# Antibody Fv against Streptococcus RadC: reading the interface

## The starting design and how it sits

The target is the DNA repair protein RadC from Streptococcus; the sequence here may be one domain of it. The binder is an antibody Fv, a heavy chain (H:) paired with a light chain (L:). Residues without a prefix belong to the target, and numbering runs sequentially along each chain shown.

Target sequence: MAIYLDTQNRIIEQRTIFIGSVRRSIAEPREILYYACKNMATSVIIVHNHPSGSPEPSENDLQFTQKMKRSCEDIGIICLDHIVIGKYQYYSFREETDVL

Starting design, heavy and light chains: VH: EVQLQESGPSLVKPSQTLSLTCSVTGDSVTNRKWSWIRKFPGNKLEYMGYISTDGSTYYHPSLKSRISITRDTSKNQYYLQLNSVTTEDTATYYCASLSGSVWGAGTTVTVSS VL: DIVLTQSPATLSVTPGDSVSLSCRASQSVDIFLHWYQQKSHESPRLLIKYVVILMSGIPSRFSGSGSGTDFTLSINSVETEDFGMYFCQQNKEDPYTFGGGTKLEIK

Backbone model:
Amino acid sequence: MAIYLDTQNRIIEQRTIFIGSVRRSIAEPREILYYACKNMATSVIIVHNHPSGSPEPSENDLQFTQKMKRSCEDIGIICLDHIVIGKYQYYSFREETDVL
Amino acid sequence: EVQLQESGPSLVKPSQTLSLTCSVTGDSVTNRKWSWIRKFPGNKLEYMGYISTDGSTYYHPSLKSRISITRDTSKNQYYLQLNSVTTEDTATYYCASLSGSVWGAGTTVTVSS
Amino acid sequence: DIVLTQSPATLSVTPGDSVSLSCRASQSVDIFLHWYQQKSHESPRLLIKYVVILMSGIPSRFSGSGSGTDFTLSINSVETEDFGMYFCQQNKEDPYTFGGGTKLEIK
């Protein structure tokens, strides 16, 4: 899921972009950025869950977050957070680490 | 699964130093930002401060002169030290991840003669 | 500091009632507003993050709305397990702050 925000940080749209598989639930940055541009968003919050129920980020989640940060910066938008929701706990890249 | 547990004294005398320990299991103490939060009588919650992954700290401005948050990576623990306590520091103290995803059970500390 | 003012302080209801809890910020916190529940003798539990994101395991009868300075937590058809304290919390600016809380109690 992606949450798109305007220049005043108001929510413009919430959109399910991921079609998750058993092993992957992360969309390519291109899909997220397409809707960011379509909505004239200035920032985005990315939310997904792991099929396993564990919120612990994988190496792929970390690489995706870093790639998304760079891609957003290149087109003038901000990736505010990436949240992984597990069964009992969650992980926020913005609040758990310094990656974002 | 990450779990947090507070330990320390339940009674501290005025002007003394309050020292609490948070034991972290299920993750390394260096892998997340960890906070101390307290709840006063009357249900008011206050963020006291946190320690970041690189060991740098942020403290609430009202506490900055008397608070210290540290960690020990070999024991996988982080600590609260609050100097020169008064009865106004009586509260339930929680350790928690900065995001609020994980909380300890809390420990009640009374500051009294 | 950003002050969060919650109202009402106490809300007495019968199970099955629908309720709304208010949180007003002293200045804009954008979408950096979160909702916690705390039952007696328990630690706080995050219900909603970034105004609208429902955490896993939280019943769909909970929802959030608002932006800027005015925020609402809604509970559609309160259940007996929902009684307790509710706090809003902002992380727009340091120091992070909590609201004063709303006690949801049985009538």
């Amino acid at each position: 899921m992606a949450i798109y925000l305007d220049t005043q940080n108001r929510i413009i749209e919430q959109r399910t972009i991921f079609i998750g598989s058993v092993r992957r639930s992360i969309a390519e940055p291109r899909e997220i950025l397409y809707y960011a541009c379509k909505n004239m968003a200035t920032s985005v919050i990315i939310v997904h869950n792991h099929p396993s129920g564990s919120p612990e980020p994988s190496e792929n989640d970390l690489q995706f977050t870093q790639k998304m940060k760079r891609s957003c910066e290149d087109i003038g938008i901000i990736c505010l957070d990436h949240i992984v929701i597990g069964k009992y706990q969650y992980y926020s890249f913005r609040e758990e680490t310094d990656v974002l | 699964e990450v779990q947090l547990q507070e330990s320390g004294p339940s009674l501290v005398k005025p002007s003394q130093t309050l020292s609490l320990t948070c034991s972290v299991t299920g993750d390394s103490v260096t892998n997340r930002k960890w906070s101390w939060i307290r709840k006063f009588p009357g249900n008011k919650l206050e963020y006291m401060g946190y320690i970041s992954t690189d060991g740098s700290t942020y403290y609430h401005p009202s506490l900055k002169s008397r608070i210290s948050i540290t960690r020990d990576t070999s024991k996988n623990q982080y600590y609260l030290q609050l100097n020169s306590v008064t009865t106004e520091d009586t509260a339930t103290y929680y350790c928690a991840s900065l995001s609020g995803s994980v909380w300890g059970a809390g420990t009640t500390v009374t500051v009294s003669s | 500091d950003i002050v969060l003012t919650q109202s009402p302080a106490t809300l007495s209801v019968t199970p099955g009632d629908s309720v709304s809890l208010s949180c007003r910020a002293s200045q804009s916190v954008d979408i950096f507003l979160h909702w916690y529940q705390q039952k007696s003798h328990e630690s706080p539990r995050l219900l909603i993050k970034y105004v609208v994101i429902l955490m896993s395991g939280i019943p769909s009868r909970f929802s959030g709305s608002g932006s800027g300075t005015d925020f609402t937590l809604s509970i559609n058809s309160v259940e007996t397990e929902d009684f307790g304290m509710y706090f809003c919390q902002q992380n727009k600016e340091d120091p992070y702050t909590f609201g004063g809380g709303t006690k949801l109690e049985i009538k």

The heavy chain sits over an acidic patch. H:R32 forms salt bridges with E56 and E96, H:K33 pairs with D98, and H:S99 and H:S101 in CDR-H3 line up along the strand at Y90. The light chain covers a greasier face: L:I31, L:Y50, L:V52 and L:I53 in CDR-L1 and CDR-L2 lie over L5, I11, I45, V47 and their neighbors, while L:K49 reaches E95.

Structures and binding effects alike come from a prediction model scoring the interface; nothing here is measured. Each variant is built on the best design so far, and its replacements are kept only if predicted binding improves.

## CDR-H3 and CDR-L2 around Y90

The first variant is H:N31S/H:S101L. H:N31, in CDR-H1, only grazes E96 and T97. H:S101 hydrogen-bonds to Y90 through its own backbone, and its side chain bonds to the backbone of Y90. The variant is scored as strongly detrimental to predicted binding. The model cannot place it reliably, so there are no new contacts to read. A likely factor is that leucine cannot make serine's side-chain hydrogen bond, though the two replacements are not separated.

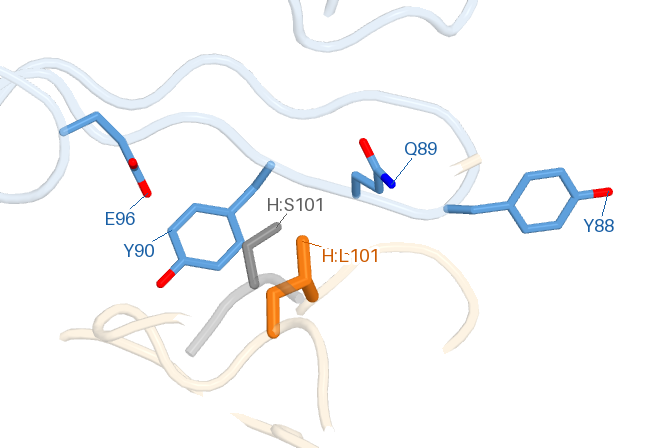
Close-up of H:S101L near Y88, Q89, Y90 and E96, with the old side chain in gray, the new one in orange and the target in blue. Only one of the repeated predictions is pictured each time, with dashes for its possible hydrogen bonds; a bond that most other predictions lack is treated as absent in the text.

Next comes L:M55F/L:Y96L. L:M55 rests against Y90, and L:Y96, in CDR-L3, has only a glancing contact with E95. If the pair is applied, predicted binding stays roughly flat. L:F55 spreads over I83, I85 and Y90, while L:L96 holds no lasting contact. The wider aromatic contact probably brings little net gain here.

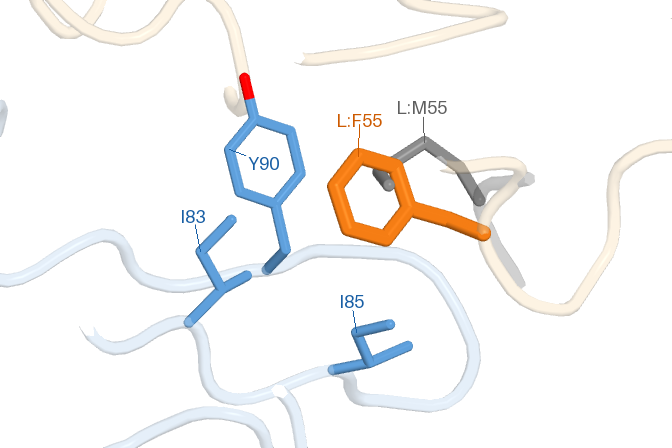
Close-up of L:M55F with I83, I85 and Y90.

H:S101V/L:I53K changes the same serine, with its hydrogen bonds to Y90, and L:I53, which lies against I3 and V47. Predicted binding is far worse than that of the best design so far. Again the model gives no dependable placement. Putting a charged lysine against a hydrophobic patch is a plausible cost, as is losing the serine hydroxyl, but the pair cannot say which matters more.

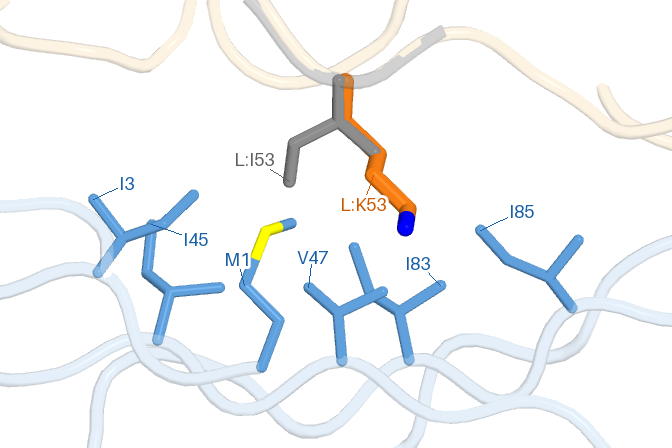
Close-up of L:I53K, laid onto the earlier design's pose, near M1, I3, I45, V47, I83 and I85.

## CDR-L1 and CDR-L3 at the edge

L:D30S/L:F32D alters two CDR-L1 positions. L:D30 hydrogen-bonds to N9, and L:F32 lies against R94. It seems from the model that this variant binds about as strongly as the best design so far. L:S30 keeps the N9 contact, and L:D32 forms a salt bridge with R94. L:Y50 and L:N91 also pick up hydrogen bonds to R94, and L:Y96 gains one to E95. The new charge pairing may simply offset the lost aromatic contact.

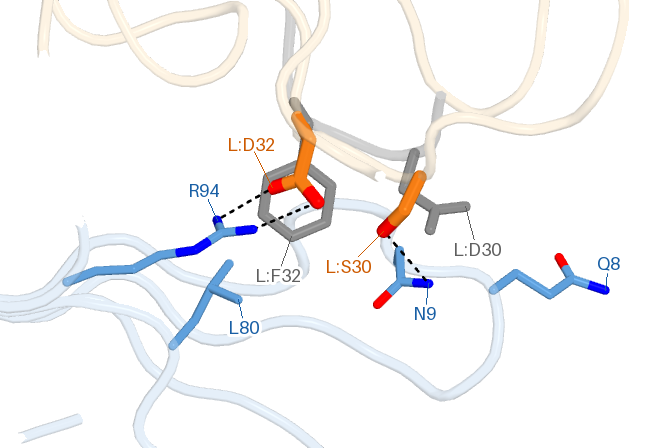
Close-up of L:D30S and L:F32D with Q8, N9, L80 and R94.

L:D94K reverses a charge in CDR-L3, at a residue with no lasting target contact. The variant binds about equally, probably, by the model's estimate. L:K94 makes no lasting contact either; the only gain is H:K33 touching T97. The position appears to lie outside the working interface.

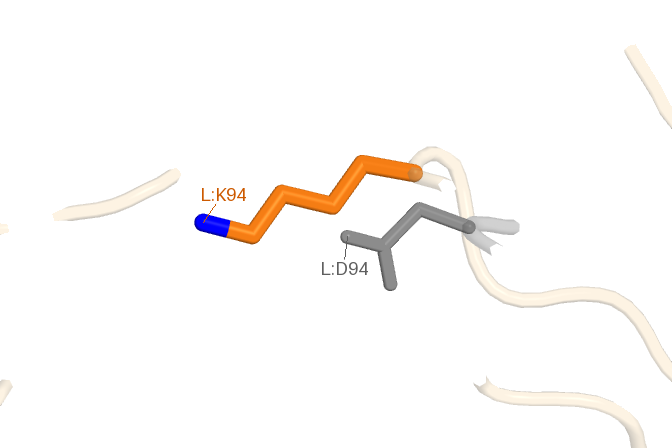
Close-up of L:D94K, with no target residue close enough to be drawn.

## CDR-H1 and CDR-H3 over the acidic patch

H:K33I/L:Y96F replaces the lysine that pairs with D98 and shares a backbone hydrogen bond with E96, along with the tyrosine grazing E95. The variant is scored as detrimental to predicted binding. H:I33 keeps the backbone bond and rests against E96 and T97, and L:F96 finds no lasting contact. Isoleucine carries no charge to answer E95, E96 and D98, which probably hurts, although L:Y96F might contribute.

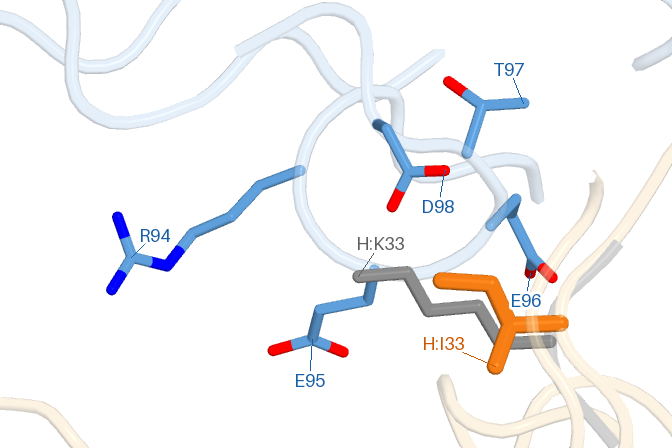
Close-up of H:K33I with R94, E95, E96, T97 and D98.

H:S99T/L:I31S pairs a CDR-H3 change with one in CDR-L1. H:S99 hydrogen-bonds to Y90 through its backbone and to E96 through its side chain; L:I31 lies against L5 and I45. If both are applied, predicted binding goes up, and the variant becomes the best design so far. H:T99 touches E95 and E96 and keeps the E96 hydrogen bond. L:S31 bonds to N9 and touches L80, while L:D30 lets go of N9. A polar side chain plausibly suits the spot beside N9, but the gain belongs to the pair.

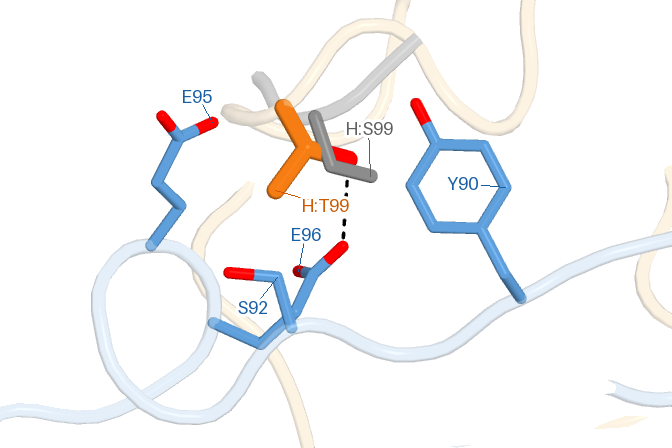
Close-up of H:S99T with Y90, S92, E95 and E96.

H:K33Y returns to CDR-H1, alone. The lysine now touches E96 and T97, hydrogen-bonds to the backbone of T97 and keeps its salt bridge with D98. Predicted binding is far worse than that of the best design so far. H:Y33 still touches E96 and T97 and hydrogen-bonds to D98. Contact is largely preserved but the positive charge is gone, the likeliest reason in such acidic surroundings.

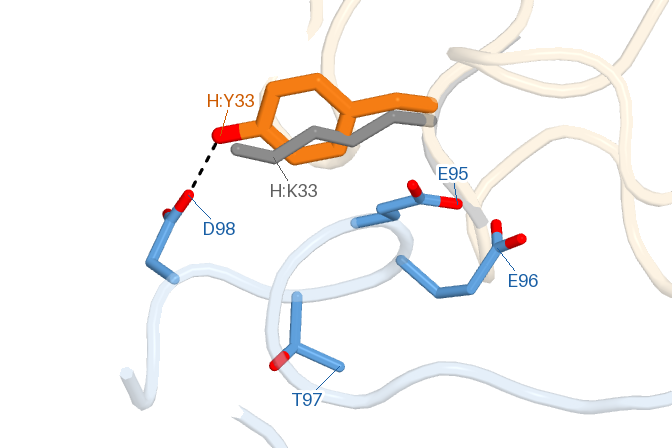
Close-up of H:K33Y with E95, E96, T97 and D98.

## CDR-L2 on the hydrophobic face, and its neighbors

L:I53L/L:M55L swaps two hydrophobic side chains for leucine. L:I53 lies against I3 and I45, and L:M55 against Y90. It seems, on the model's evidence, that this variant binds more strongly than the best design so far, and it takes that place. L:L53 stays on I45, and L:L55 reaches I85 as well as Y90. Elsewhere, H:R32 gains a hydrogen bond to the backbone of Y90. Leucine probably fits this greasy surface well, but the pair does not show which position matters.

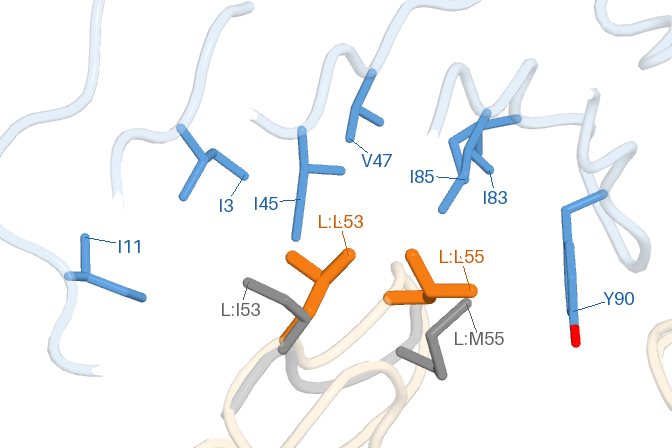
Close-up of L:I53L and L:M55L with I3, I11, I45, V47, I83, I85 and Y90.

H:R32D/H:V102T changes both heavy-chain loops. H:R32 has a salt bridge with E96, touches Y91 and hydrogen-bonds to the backbone of Y90; H:V102 lies against Q89. The variant binds much worse, probably, according to the prediction. H:D32 sits close to E96 with the same negative charge, while H:T102 hydrogen-bonds to Q89. Repulsion at position 32 is the likely main cost, though the pair is untested apart.

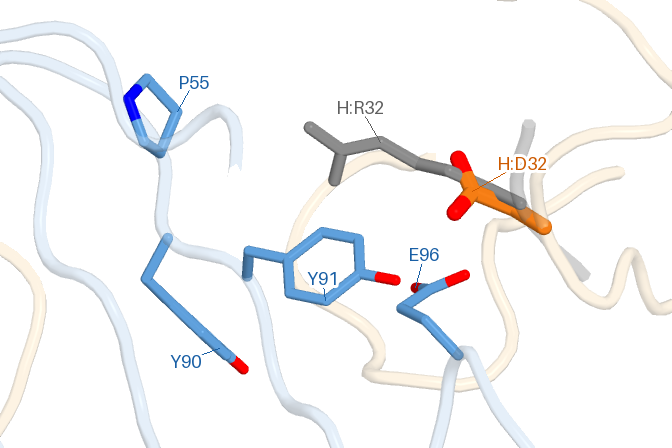
Close-up of H:R32D with P55, Y90, Y91 and E96.

L:S31L/L:L55M makes position 31 hydrophobic again and restores the starting methionine at 55. L:S31 hydrogen-bonds to N9 and touches L80; L:L55 lies against I85 and Y90. The variant is scored as strongly detrimental to predicted binding. L:L31 touches L5, N9 and L80, whereas L:M55 keeps only Y90. H:T99 also loses its contacts with Y90. The lost polar bond to N9 may contribute, but the contacts do not fully explain so large a drop.

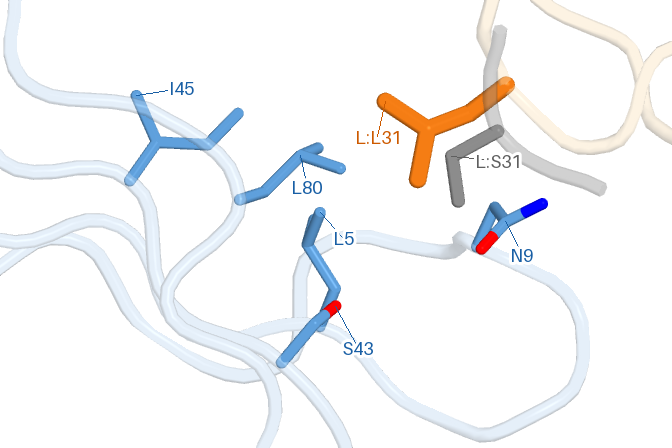
Close-up of L:S31L with L5, N9, S43, I45 and L80.

L:F32Y adds a hydroxyl to a ring that touches L80 and R94. If it is applied, predicted binding stays about flat. L:Y32 touches the same two residues, and L:N91 gains hydrogen bonds to R94. The ring contact is retained, so little seems to change.

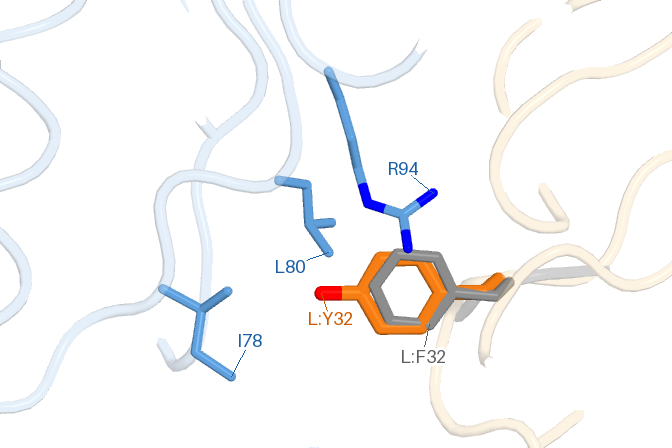
Close-up of L:F32Y with I78, L80 and R94.

H:K33H tests another side chain where lysine touches E96 and T97, bonds to the backbone of T97 and pairs with D98. Predicted binding is worse than that of the best design so far. H:H33 keeps most of this, but has a hydrogen bond to D98 in place of the salt bridge, and H:R32 loses its bond to the Y90 backbone. Histidine is often uncharged, so it is probably a weaker answer to the acids.

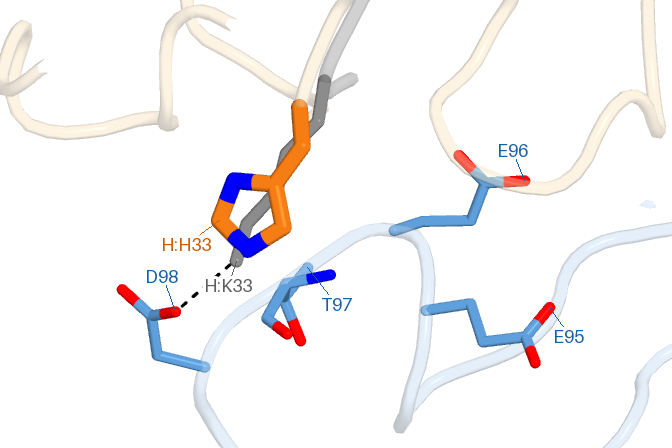
Close-up of H:K33H with E95, E96, T97 and D98.

L:L55Q puts a polar side chain where leucine lies against I85 and Y90. It seems from the prediction that the variant binds less strongly than the best design so far. L:Q55 only brushes Y90, and H:S101 loses its side-chain bond to the Y90 backbone. An amide is probably a poor match for the hydrophobic surface.

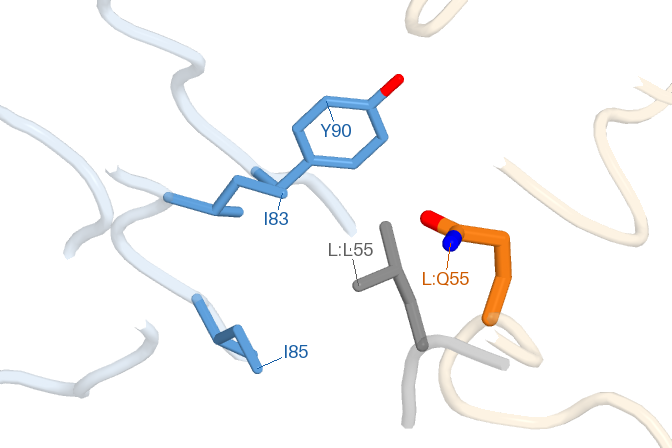
Close-up of L:L55Q with I83, I85 and Y90.

## CDR-H1 and CDR-H3 together

H:R32K exchanges one positive side chain for another. H:R32 has a salt bridge with E96, touches Y91 and bonds to the backbone of Y90. The variant binds better, probably, in the model's estimate, and becomes the best design so far. H:K32 pairs with E56 while still touching Y91 and E96. H:K33 turns to E95, bonding to its backbone, and gives up the salt bridge with D98. The charge is kept, but the contacts, with gains and losses, do not settle why lysine does better than arginine.

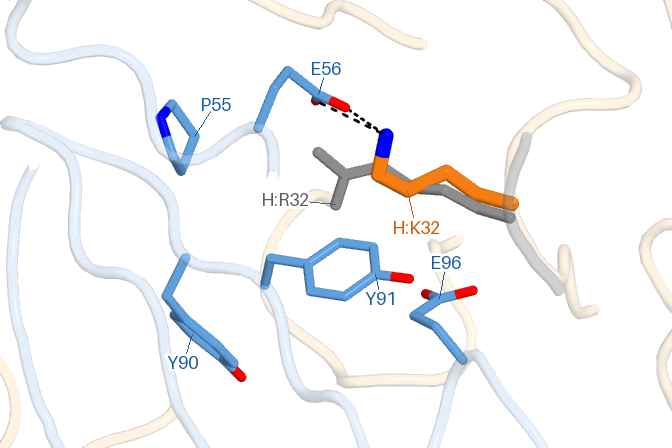
Close-up of H:R32K with P55, E56, Y90, Y91 and E96.

H:D27N/H:S101I removes a negative charge near E56 and replaces the serine that bonds to Y90 through both backbone and side chain. The variant is scored as detrimental to predicted binding. H:N27 only skims E56, and H:I101 touches Y90 without either hydrogen bond. Losing those bonds is the likelier cost, since removing like charge near E56 should not hurt in itself.

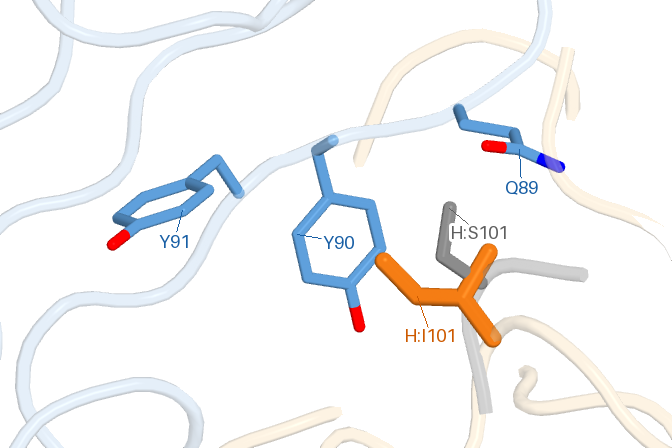
Close-up of H:S101I with Q89, Y90 and Y91.

H:T99S/L:V52I trims the threonine that touches Y90, E95 and E96, and enlarges the valine resting against L5 and I11. If both are applied, predicted binding goes down. H:S99 bonds to E96 but no longer lies against Y90; L:I52 touches the same residues as before. H:K33 swings from E95 back to T97 and D98. Serine's smaller size may explain the lost Y90 contact, though the pair leaves the cause open.

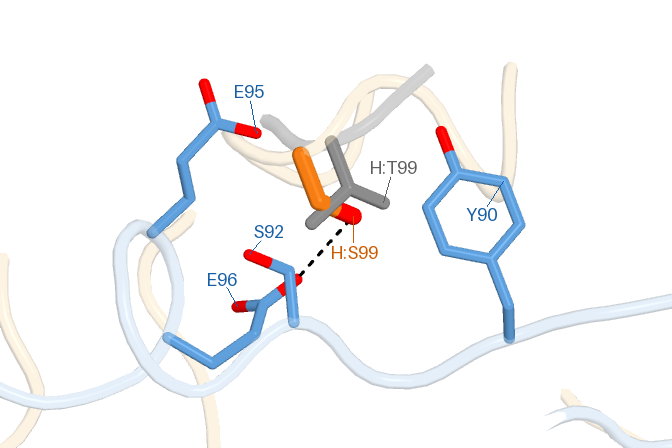
Close-up of H:T99S with Y90, S92, E95 and E96.

The overall best design is therefore the start carrying H:R32K/H:S99T/L:I31S/L:I53L/L:M55L, predicted to bind far better than the start.

Final design, heavy and light chains: VH: EVQLQESGPSLVKPSQTLSLTCSVTGDSVTNKKWSWIRKFPGNKLEYMGYISTDGSTYYHPSLKSRISITRDTSKNQYYLQLNSVTTEDTATYYCASLTGSVWGAGTTVTVSS VL: DIVLTQSPATLSVTPGDSVSLSCRASQSVDSFLHWYQQKSHESPRLLIKYVVLLLSGIPSRFSGSGSGTDFTLSINSVETEDFGMYFCQQNKEDPYTFGGGTKLEIK

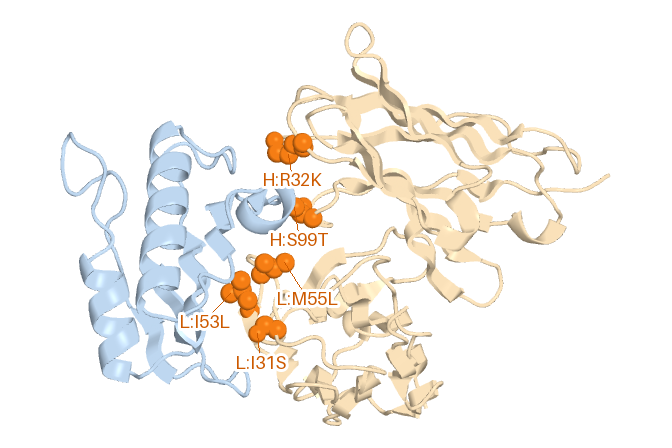
The whole final complex, with the target in pale blue, the binder in pale orange and the side chains that differ from the start as orange spheres.

## What this target wants from a binder

The predictions favor positive charge from CDR-H1 over the acidic patch of E56, E95, E96 and D98. Lysine is preferred at H:32, and an acid there looks costly, though it was only tried with a second change. At H:33, lysine outscores tyrosine and histidine in single replacements, and isoleucine in a pair. Its partners shift between designs, so the charge seems to matter more than any one salt bridge.

Along the Y90 strand, the predictions favor a small hydroxyl side chain at H:101; leucine, valine and isoleucine all fare worse, each alongside another change. Threonine is favored over serine at H:99, again only from paired changes.

On the light chain, leucine suits L:55 beside I85 and Y90, and glutamine does not. A hydrophobic side chain also looks right at L:53, with leucine in the final design and lysine best avoided, while a small polar residue at L:31 can bond to N9. The evidence for both comes from pairs. L:32 and L:94 tolerate change with little predicted effect, so they offer room for other needs.